Student: This site on ribosome hibernation promoting factor mixes greasy and charged side chains across a helix and neighboring strands. How does an antibody cover the former while satisfying the latter?

The target is: MQITIRGHHLSITPAIEENIRDRFTQMTKHIDQVNSMQVKLSKDHQLDKRSKKGSANHIAEAIVRLPGIELFAQASADDMYNAITKLTDKLKRQLDKHRKMQLDYQPMEILAT

The starting Fv is: VH: EVKLVESEGGLVQPGSSMKFSCTASGFTFSRYDMAWVRQVPGKGLEWVANIDPDDGEADYLDSLKSRFIISRDNAKNILYLQMSSLKSEDTATYYCARLNFLGSMDYWGQGTTLTVSS VL: DIVMTQSQKFMSTSVGDRVSVTCKASQNIFRILAWYQQKPGQSPKALIYSASKRQSGVPDRFTGSGSGTDFTLTINNVQSEDLAYFCQQSTLLPYTFGGGTKLEIK

Co-folded model of the target and the binder:
């Protein structure tokens, strides 16, 4: 499983990188067919310029590639760790919805034939 | 067969409220995200709101979020749209839609028309 | 917001032709794009999701292609009932639609 992490107008610290890798590994622990994941972190300088308390100026986004499909999510928060947590929560919900929808259609079992 | 049927539309005055319902059949309603989408005659489609099947968490077009409330009753297989403080620009045909896991709308209702005129 | 542009509002064609309907996103939406068909007096019908995957029951004369910002719906063997087509992105909220492309069948 390949996880690519990129910063846009910010430096990626070792602590942030470790947090991303740990959360994404846990999120995909039971998924056999994840081809790649790309994570982009950024900070909205216009929100920082206003100095507003509680600004959601830290942005985390990711693309998760499965066979034949791509999943995308974006999240923002007032600090990067919260943004990453929200991001992984959104991606996990998409993955869970995909699995649940497959359960509504169950093709005939090949082993039963 | 998947079927989505919106309630009857109406003519209302600006500032009024209106509630649409959408009755779902032919699938496990409680497993699917649902949406409302609107269309002004001769113009494009506009996404209004989504609602999650499990926790009822909703997303809204920002300009509508203070006036529109999406809700659902999983026991009755009904999706709702409560609209308040209606404006002439809310005049449209409103569609109930079922979402797949990517946010694409795989089934649509027949549509119901709201007219807001002074 | 992500703007979806269908630059051709109208296209003239004949039954049996092959046509290509294009859709352009204002930023990268990866492959998270759907195509819908709408006939006069009817609601939209899903054709394609994930840029190239056909919905169940959709004939294979409809094919989708593209990724990133440029997408194409190719319609082979155009029929007298094929009228309007819309693209939609669901990469970022708000979800947005193209303005539509109407086929004028001779």

Tutor: Every structure and binding effect here is computed, with nothing measured. H: and L: mark the antibody's heavy and light chains, each numbered sequentially; target residues have no prefix. The heavy chain mainly faces the helix, the light chain the strands.

Student: Rate phenylalanine in place of H:Arg31, which salt-bridges Asp104, together with tyrosine in place of H:Phe101, which touches Ile69, Leu71, Lys97, His98 and Met101.

Tutor: Beneficial, the prediction says, and this becomes the working design. H:Tyr101 keeps those contacts, while H:Phe31 in CDR-H1 lies against Lys100 and Asp104. H:Thr28 gains hydrogen bonds to Asp104 and H:Asn100 meets Met101, although H:Asp52 loses its salt bridge to Arg93. A closer fit along the helix may explain the gain, but neither swap is isolated.

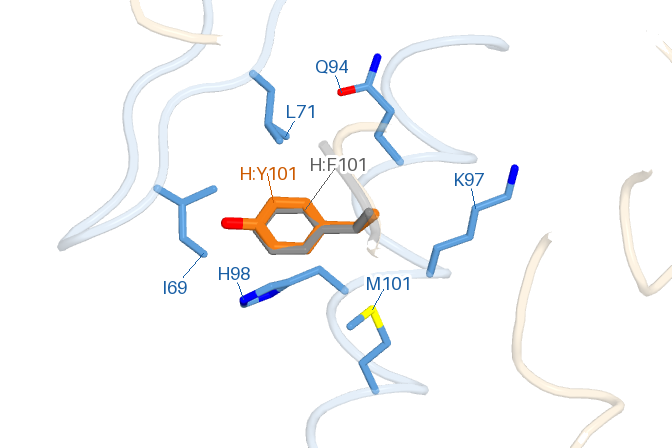
Tyrosine in place of H:Phe101 near Leu71, Lys97 and Met101, with the old side chain gray, the new orange and target residues blue. Dashes in these pictures mark polar contacts in a single prediction; the text goes by what most predictions agree on, which may be fewer bonds.

Student: Would a mutant with serine in place of L:Phe30 and tryptophan in place of L:Thr91 beat the working design? Both old residues touch Phe72, and L:Phe30 also meets Ile63.

Tutor: Yes, it is expected to, and both swaps carry forward. L:Ser30 only grazes the target, but L:Trp91 in CDR-L3 spans Glu61, Phe72, Ala73 and Gln74. H:Tyr101 also reaches Gln94 and hydrogen-bonds to the Glu70 backbone. The broad indole plausibly covers the strands better, though the swaps cannot be judged separately.

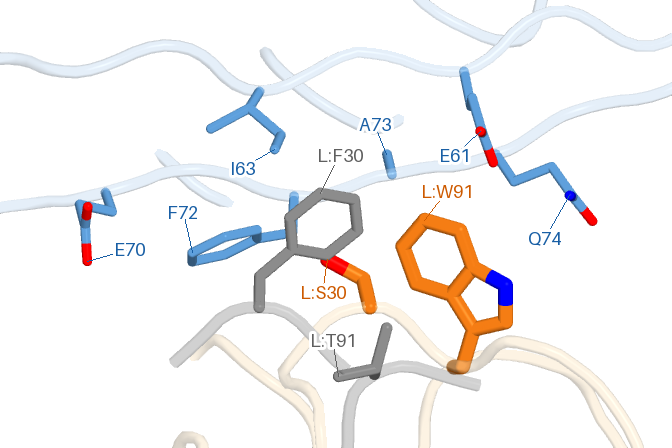
Tryptophan in place of L:Thr91 and serine in place of L:Phe30, near Glu61, Ile63, Phe72 and Gln74.

Student: H:Thr28 hydrogen-bonds to Asp104, and H:Phe31 touches Lys100 and Asp104. Do aspartate and tyrosine in their respective places leave affinity intact?

Tutor: No, predicted affinity drops sharply, and no reliable pose emerges. A carboxylate beside Asp104 may be repelled, but the tyrosine could also contribute.

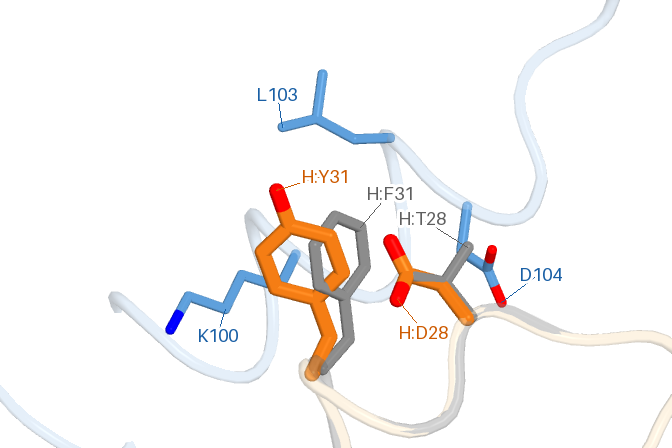
Aspartate in place of H:Thr28 and tyrosine in place of H:Phe31, overlaid on the earlier pose near Lys100 and Asp104.

Student: What happens with histidine in place of H:Tyr32, which rests against Met101 and hydrogen-bonds to Asp104?

Tutor: Computed affinity falls steeply, leaving the binding geometry uncertain. The shorter, more polar histidine probably cannot both cover the methionine and reach the carboxylate.

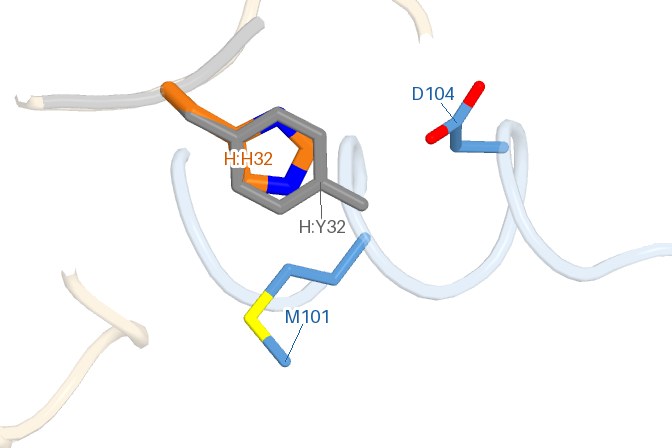
Histidine in place of H:Tyr32, overlaid on the earlier pose near Met101 and Asp104.

Student: Does asparagine in place of L:Ile32, a CDR-L1 contact with Phe72, make a weaker binder?

Tutor: Yes, far weaker in the prediction, with no dependable pose. An amide likely pays for shedding water against a phenyl ring that offers little in return.

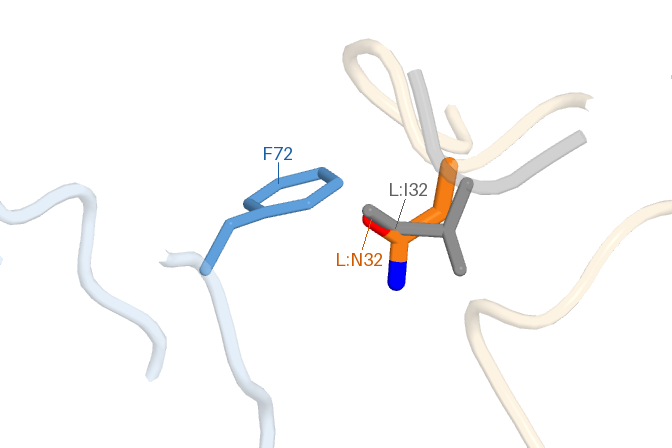
Asparagine in place of L:Ile32, beside Phe72.

Student: How does aspartate in place of H:Phe31 look with phenylalanine in place of H:Tyr32? The old pair covers Lys100, Met101 and Asp104.

Tutor: Poor; modelled binding deteriorates greatly, and the contacts are uncertain. Asp104 presumably loses a hydroxyl partner while gaining a like-charged neighbor, and either could hurt.

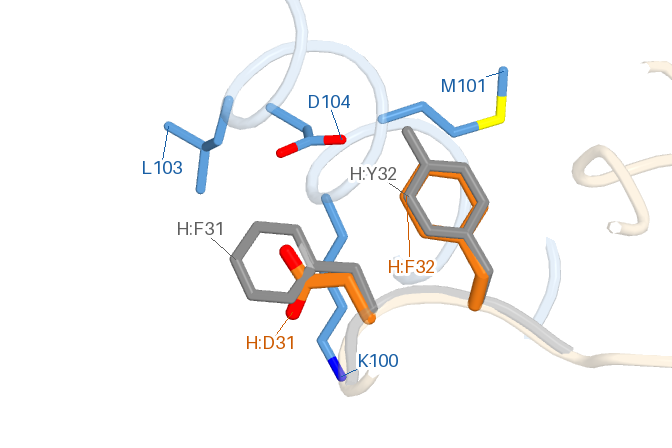
Aspartate in place of H:Phe31 and phenylalanine in place of H:Tyr32, overlaid on the earlier pose near Lys100, Met101 and Asp104.

Student: Rate tyrosine in place of H:Phe31 with valine in place of H:Asp54. Both old residues meet Lys100, the CDR-H2 aspartate through a salt bridge.

Tutor: Very harmful, by prediction, with no convincing pose. Valine cannot pair with lysine's charge, a plausible cause. However, both mutants containing H:Tyr31 fare badly, so it remains suspect too.

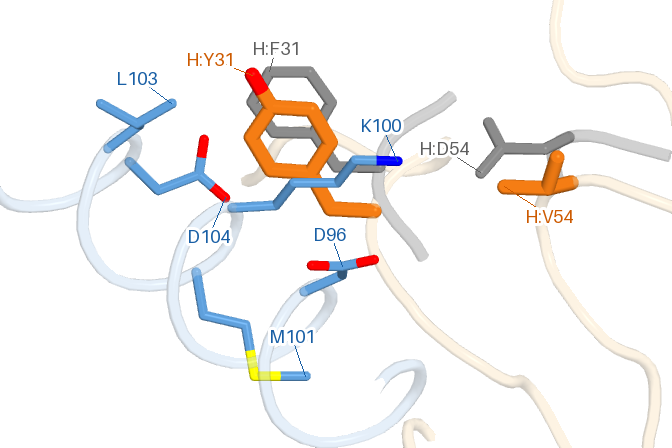
Tyrosine in place of H:Phe31 and valine in place of H:Asp54, near Asp96, Lys100 and Asp104.

Student: Would phenylalanine in place of H:Thr28 plus isoleucine in place of H:Tyr32 beat the working design? Both old residues hydrogen-bond to Asp104.

Tutor: Probably not; it is predicted to fall far short, and its placement is unresolved. Neither new side chain can donate a hydrogen bond, which may leave Asp104 unsatisfied.

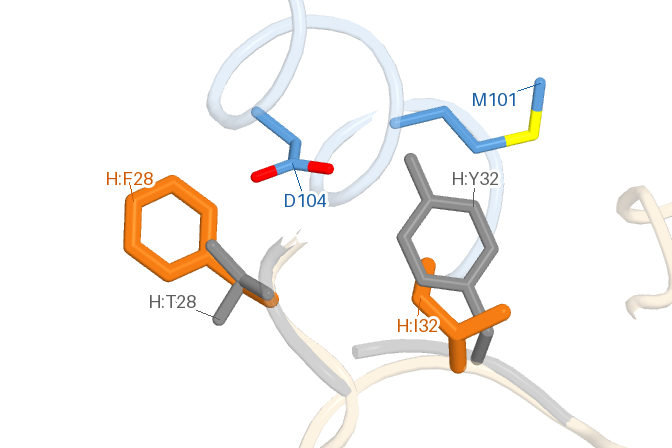
Phenylalanine in place of H:Thr28 and isoleucine in place of H:Tyr32, overlaid on the earlier pose near Met101 and Asp104.

Student: L:Arg31 touches Phe72 and salt-bridges Glu70 near the like-charged Arg65, while L:Leu92 meets Gln74. Does affinity survive phenylalanine in place of L:Arg31 and glutamate in place of L:Leu92?

Tutor: No, computed affinity drops a long way. L:Phe31 lies against Glu70 and Phe72, L:Glu92 hardly reaches Gln74, and H:Tyr101 loses its Ile69 contact and its bond to the Glu70 backbone. The disturbance seems to spread across both chains.

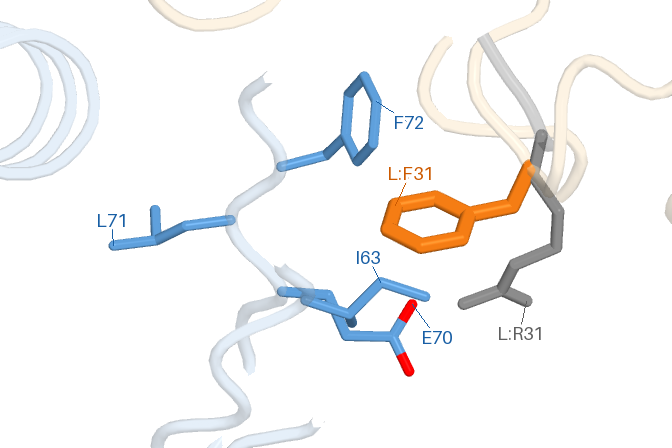
Phenylalanine in place of L:Arg31, near Ile63, Glu70 and Phe72.

Student: What happens with valine in place of L:Ile32, which leans on Phe72?

Tutor: Predicted affinity rises, and the swap joins the working design. Valine still touches Phe72, so the contacts do not explain the gain. Taken with the asparagine result, it suggests a preference for something compact and nonpolar.

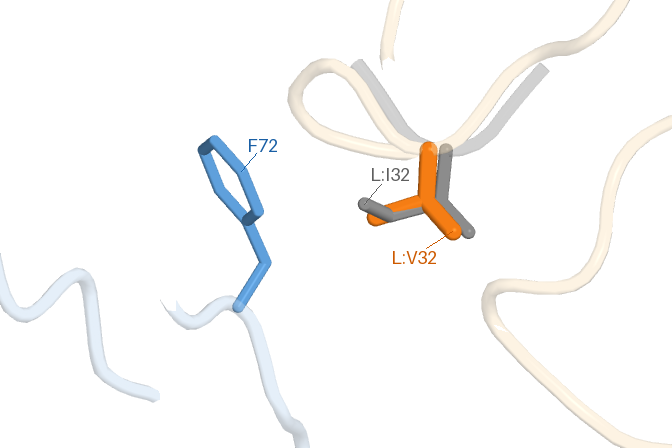
Valine in place of L:Ile32, beside Phe72.

Student: Is binding weaker with histidine in place of H:Tyr32, the partner of Met101 and Asp104, and methionine in place of H:Leu102, which touches Phe72?

Tutor: Yes, it is expected to be much weaker, with no trustworthy pose. Histidine alone already does badly, so this says little about methionine.

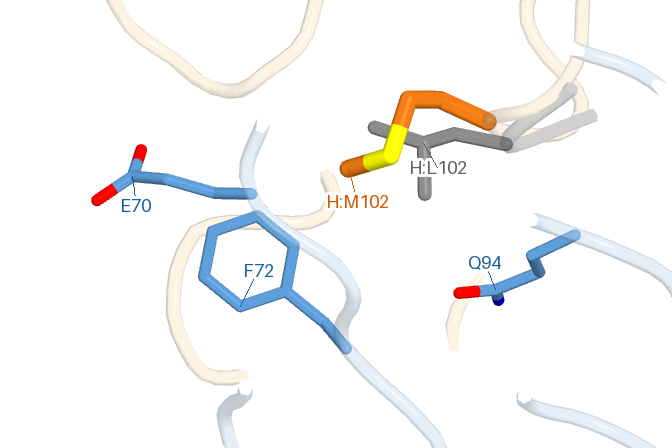
Methionine in place of H:Leu102, overlaid on the earlier pose near Glu70, Phe72 and Gln94.

Student: How does serine in place of H:Asp33 look with isoleucine in place of L:Arg31? The aspartate salt-bridges Lys97, and the arginine rests on Phe72.

Tutor: Poor; predicted binding worsens severely, and the geometry is unclear. Leaving Lys97 without this charge partner is a plausible cost, though removing the arginine may matter as well.

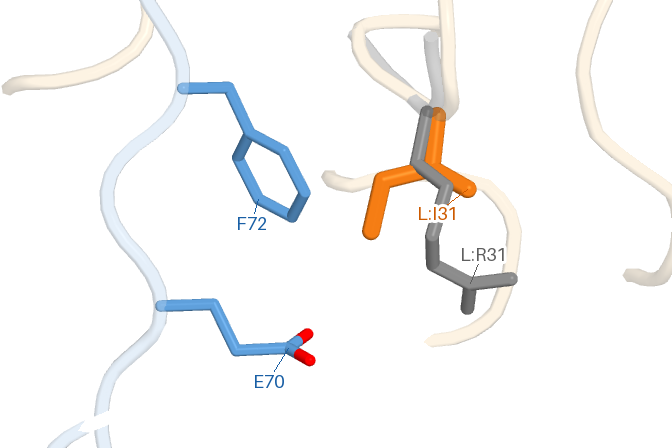
Isoleucine in place of L:Arg31, overlaid on the earlier pose near Glu70 and Phe72.

Student: Rate serine in place of H:Asp54, which pairs with Lys100, plus phenylalanine in place of H:Tyr101, which sits between helix and strand and bonds to the Glu70 backbone.

Tutor: Strongly harmful in the computation, with no settled pose. The mutant removes both a charge and a hydroxyl, so either lost polar link could be responsible.

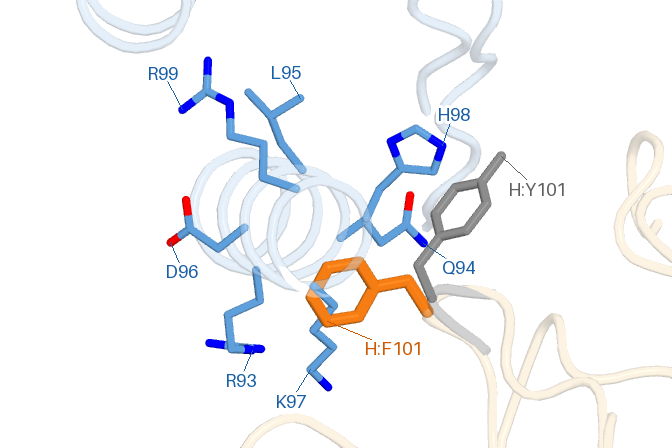
Phenylalanine in place of H:Tyr101, overlaid on the earlier pose near Gln94, Lys97 and His98.

Student: Would phenylalanine in place of L:Arg31 alone, at its contact with Phe72, beat the working design?

Tutor: Probably not; modelled binding falls far short. The ring touches Glu70, Leu71 and Phe72, but the antibody shifts. H:Tyr101 loses its bond to the Glu70 backbone, H:Leu102 leaves Phe72, and L:Leu92 leaves Gln74. Extra local packing apparently comes at the expense of the wider fit.

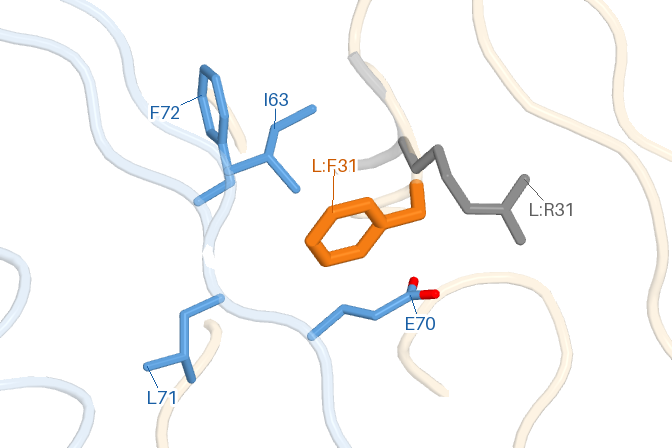
Phenylalanine in place of L:Arg31, near Glu70, Leu71 and Phe72.

Student: Is affinity intact with lysine in place of H:Tyr101, whose neighbors include Lys97 and His98, and phenylalanine in place of L:Ser30, which skims Ile63 and Phe72?

Tutor: No, predicted affinity plunges, and no pose is credible. Lysine brings positive charge near Lys97, which may be unfavorable. The restored phenylalanine's share is unknown.

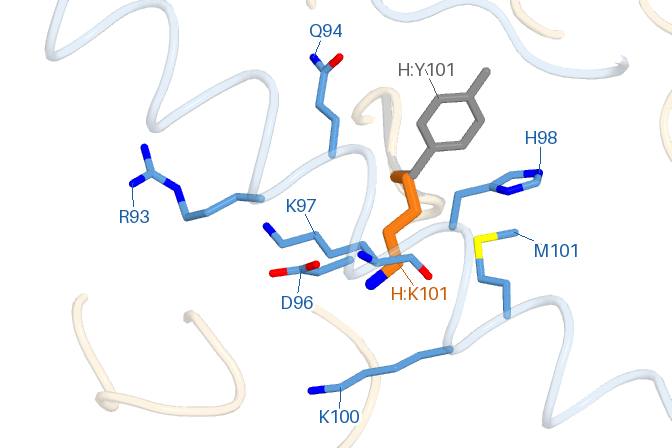
Lysine in place of H:Tyr101, overlaid on the earlier pose near Gln94, Lys97 and Met101.

Student: What happens with tryptophan in place of H:Tyr101, at the seam between helix and strand, and isoleucine in place of L:Leu92, against Gln74?

Tutor: Computed affinity falls heavily, without a reliable arrangement. The indole may be too bulky or unable to reproduce tyrosine's hydrogen bond, though isoleucine's different branching could also count.

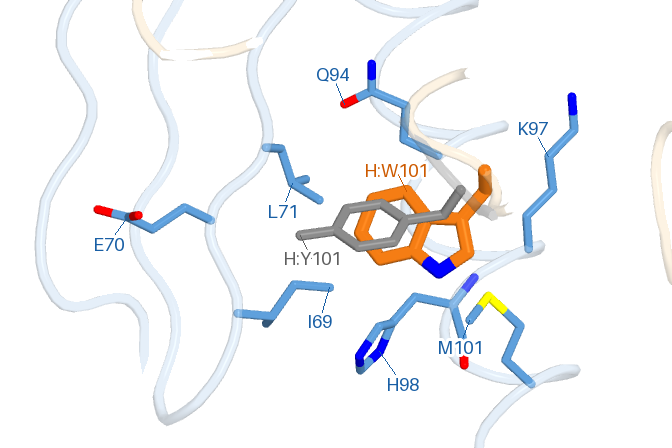
Tryptophan in place of H:Tyr101, overlaid on the earlier pose near Glu70, Leu71 and His98.

Student: Does alanine in place of H:Tyr101 weaken binding? The tyrosine touches Ile69, Leu71, Gln94, Lys97, His98 and Met101, and bonds to the Glu70 backbone.

Tutor: Yes, the prediction is a far weaker binder whose position is uncertain. A methyl group presumably leaves the seam unfilled, and it offers no hydrogen bond.

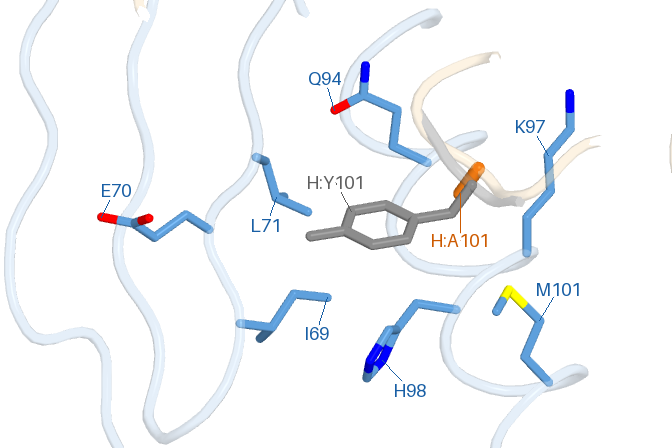
Alanine in place of H:Tyr101, overlaid on the earlier pose near Ile69, Leu71, His98 and Met101.

Student: Which design is best overall?

Tutor: The one carrying H:Phe31, H:Tyr101, L:Ser30, L:Val32 and L:Trp91. It is predicted to bind far better than the start, with a confidently modelled interface.

Its sequence is: VH: EVKLVESEGGLVQPGSSMKFSCTASGFTFSFYDMAWVRQVPGKGLEWVANIDPDDGEADYLDSLKSRFIISRDNAKNILYLQMSSLKSEDTATYYCARLNYLGSMDYWGQGTTLTVSS VL: DIVMTQSQKFMSTSVGDRVSVTCKASQNISRVLAWYQQKPGQSPKALIYSASKRQSGVPDRFTGSGSGTDFTLTINNVQSEDLAYFCQQSWLLPYTFGGGTKLEIK

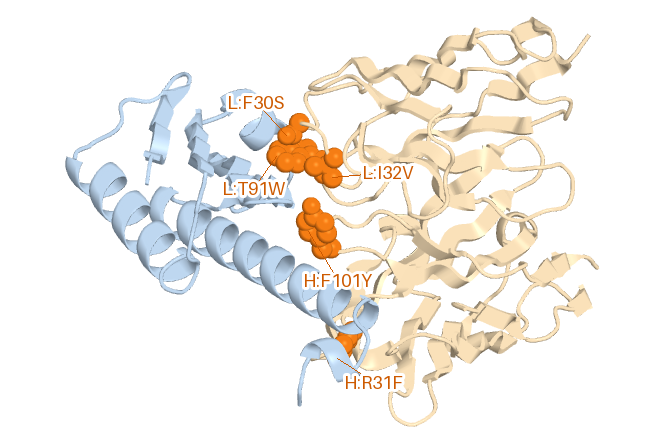
The whole final complex, with the target pale blue, the binder pale orange and side chains that differ from the start as orange spheres.

Student: So what does this target want from a binder?

Tutor: The predictions favor H:Tyr101 in CDR-H3 as an anchor, its ring between helix and strand and its hydroxyl at the Glu70 backbone. Along the helix, they favor acids at H:Asp33 and H:Asp54 for Lys97 and Lys100, hydrogen-bond donors at H:Thr28 and H:Tyr32 for Asp104, and packing from H:Phe31. On the strands, they favor broad L:Trp91 and compact, nonpolar L:Val32 around Phe72, supported by L:Arg31 and H:Leu102, with L:Leu92 on Gln74.

The clearest things to avoid come from single swaps: alanine in place of H:Tyr101, histidine in place of H:Tyr32, asparagine at L:32 and phenylalanine in place of L:Arg31. Less certainly, since the evidence comes from paired swaps, the predictions also disfavor putting acids beside Asp104 or taking the charge partners away from the target's lysines.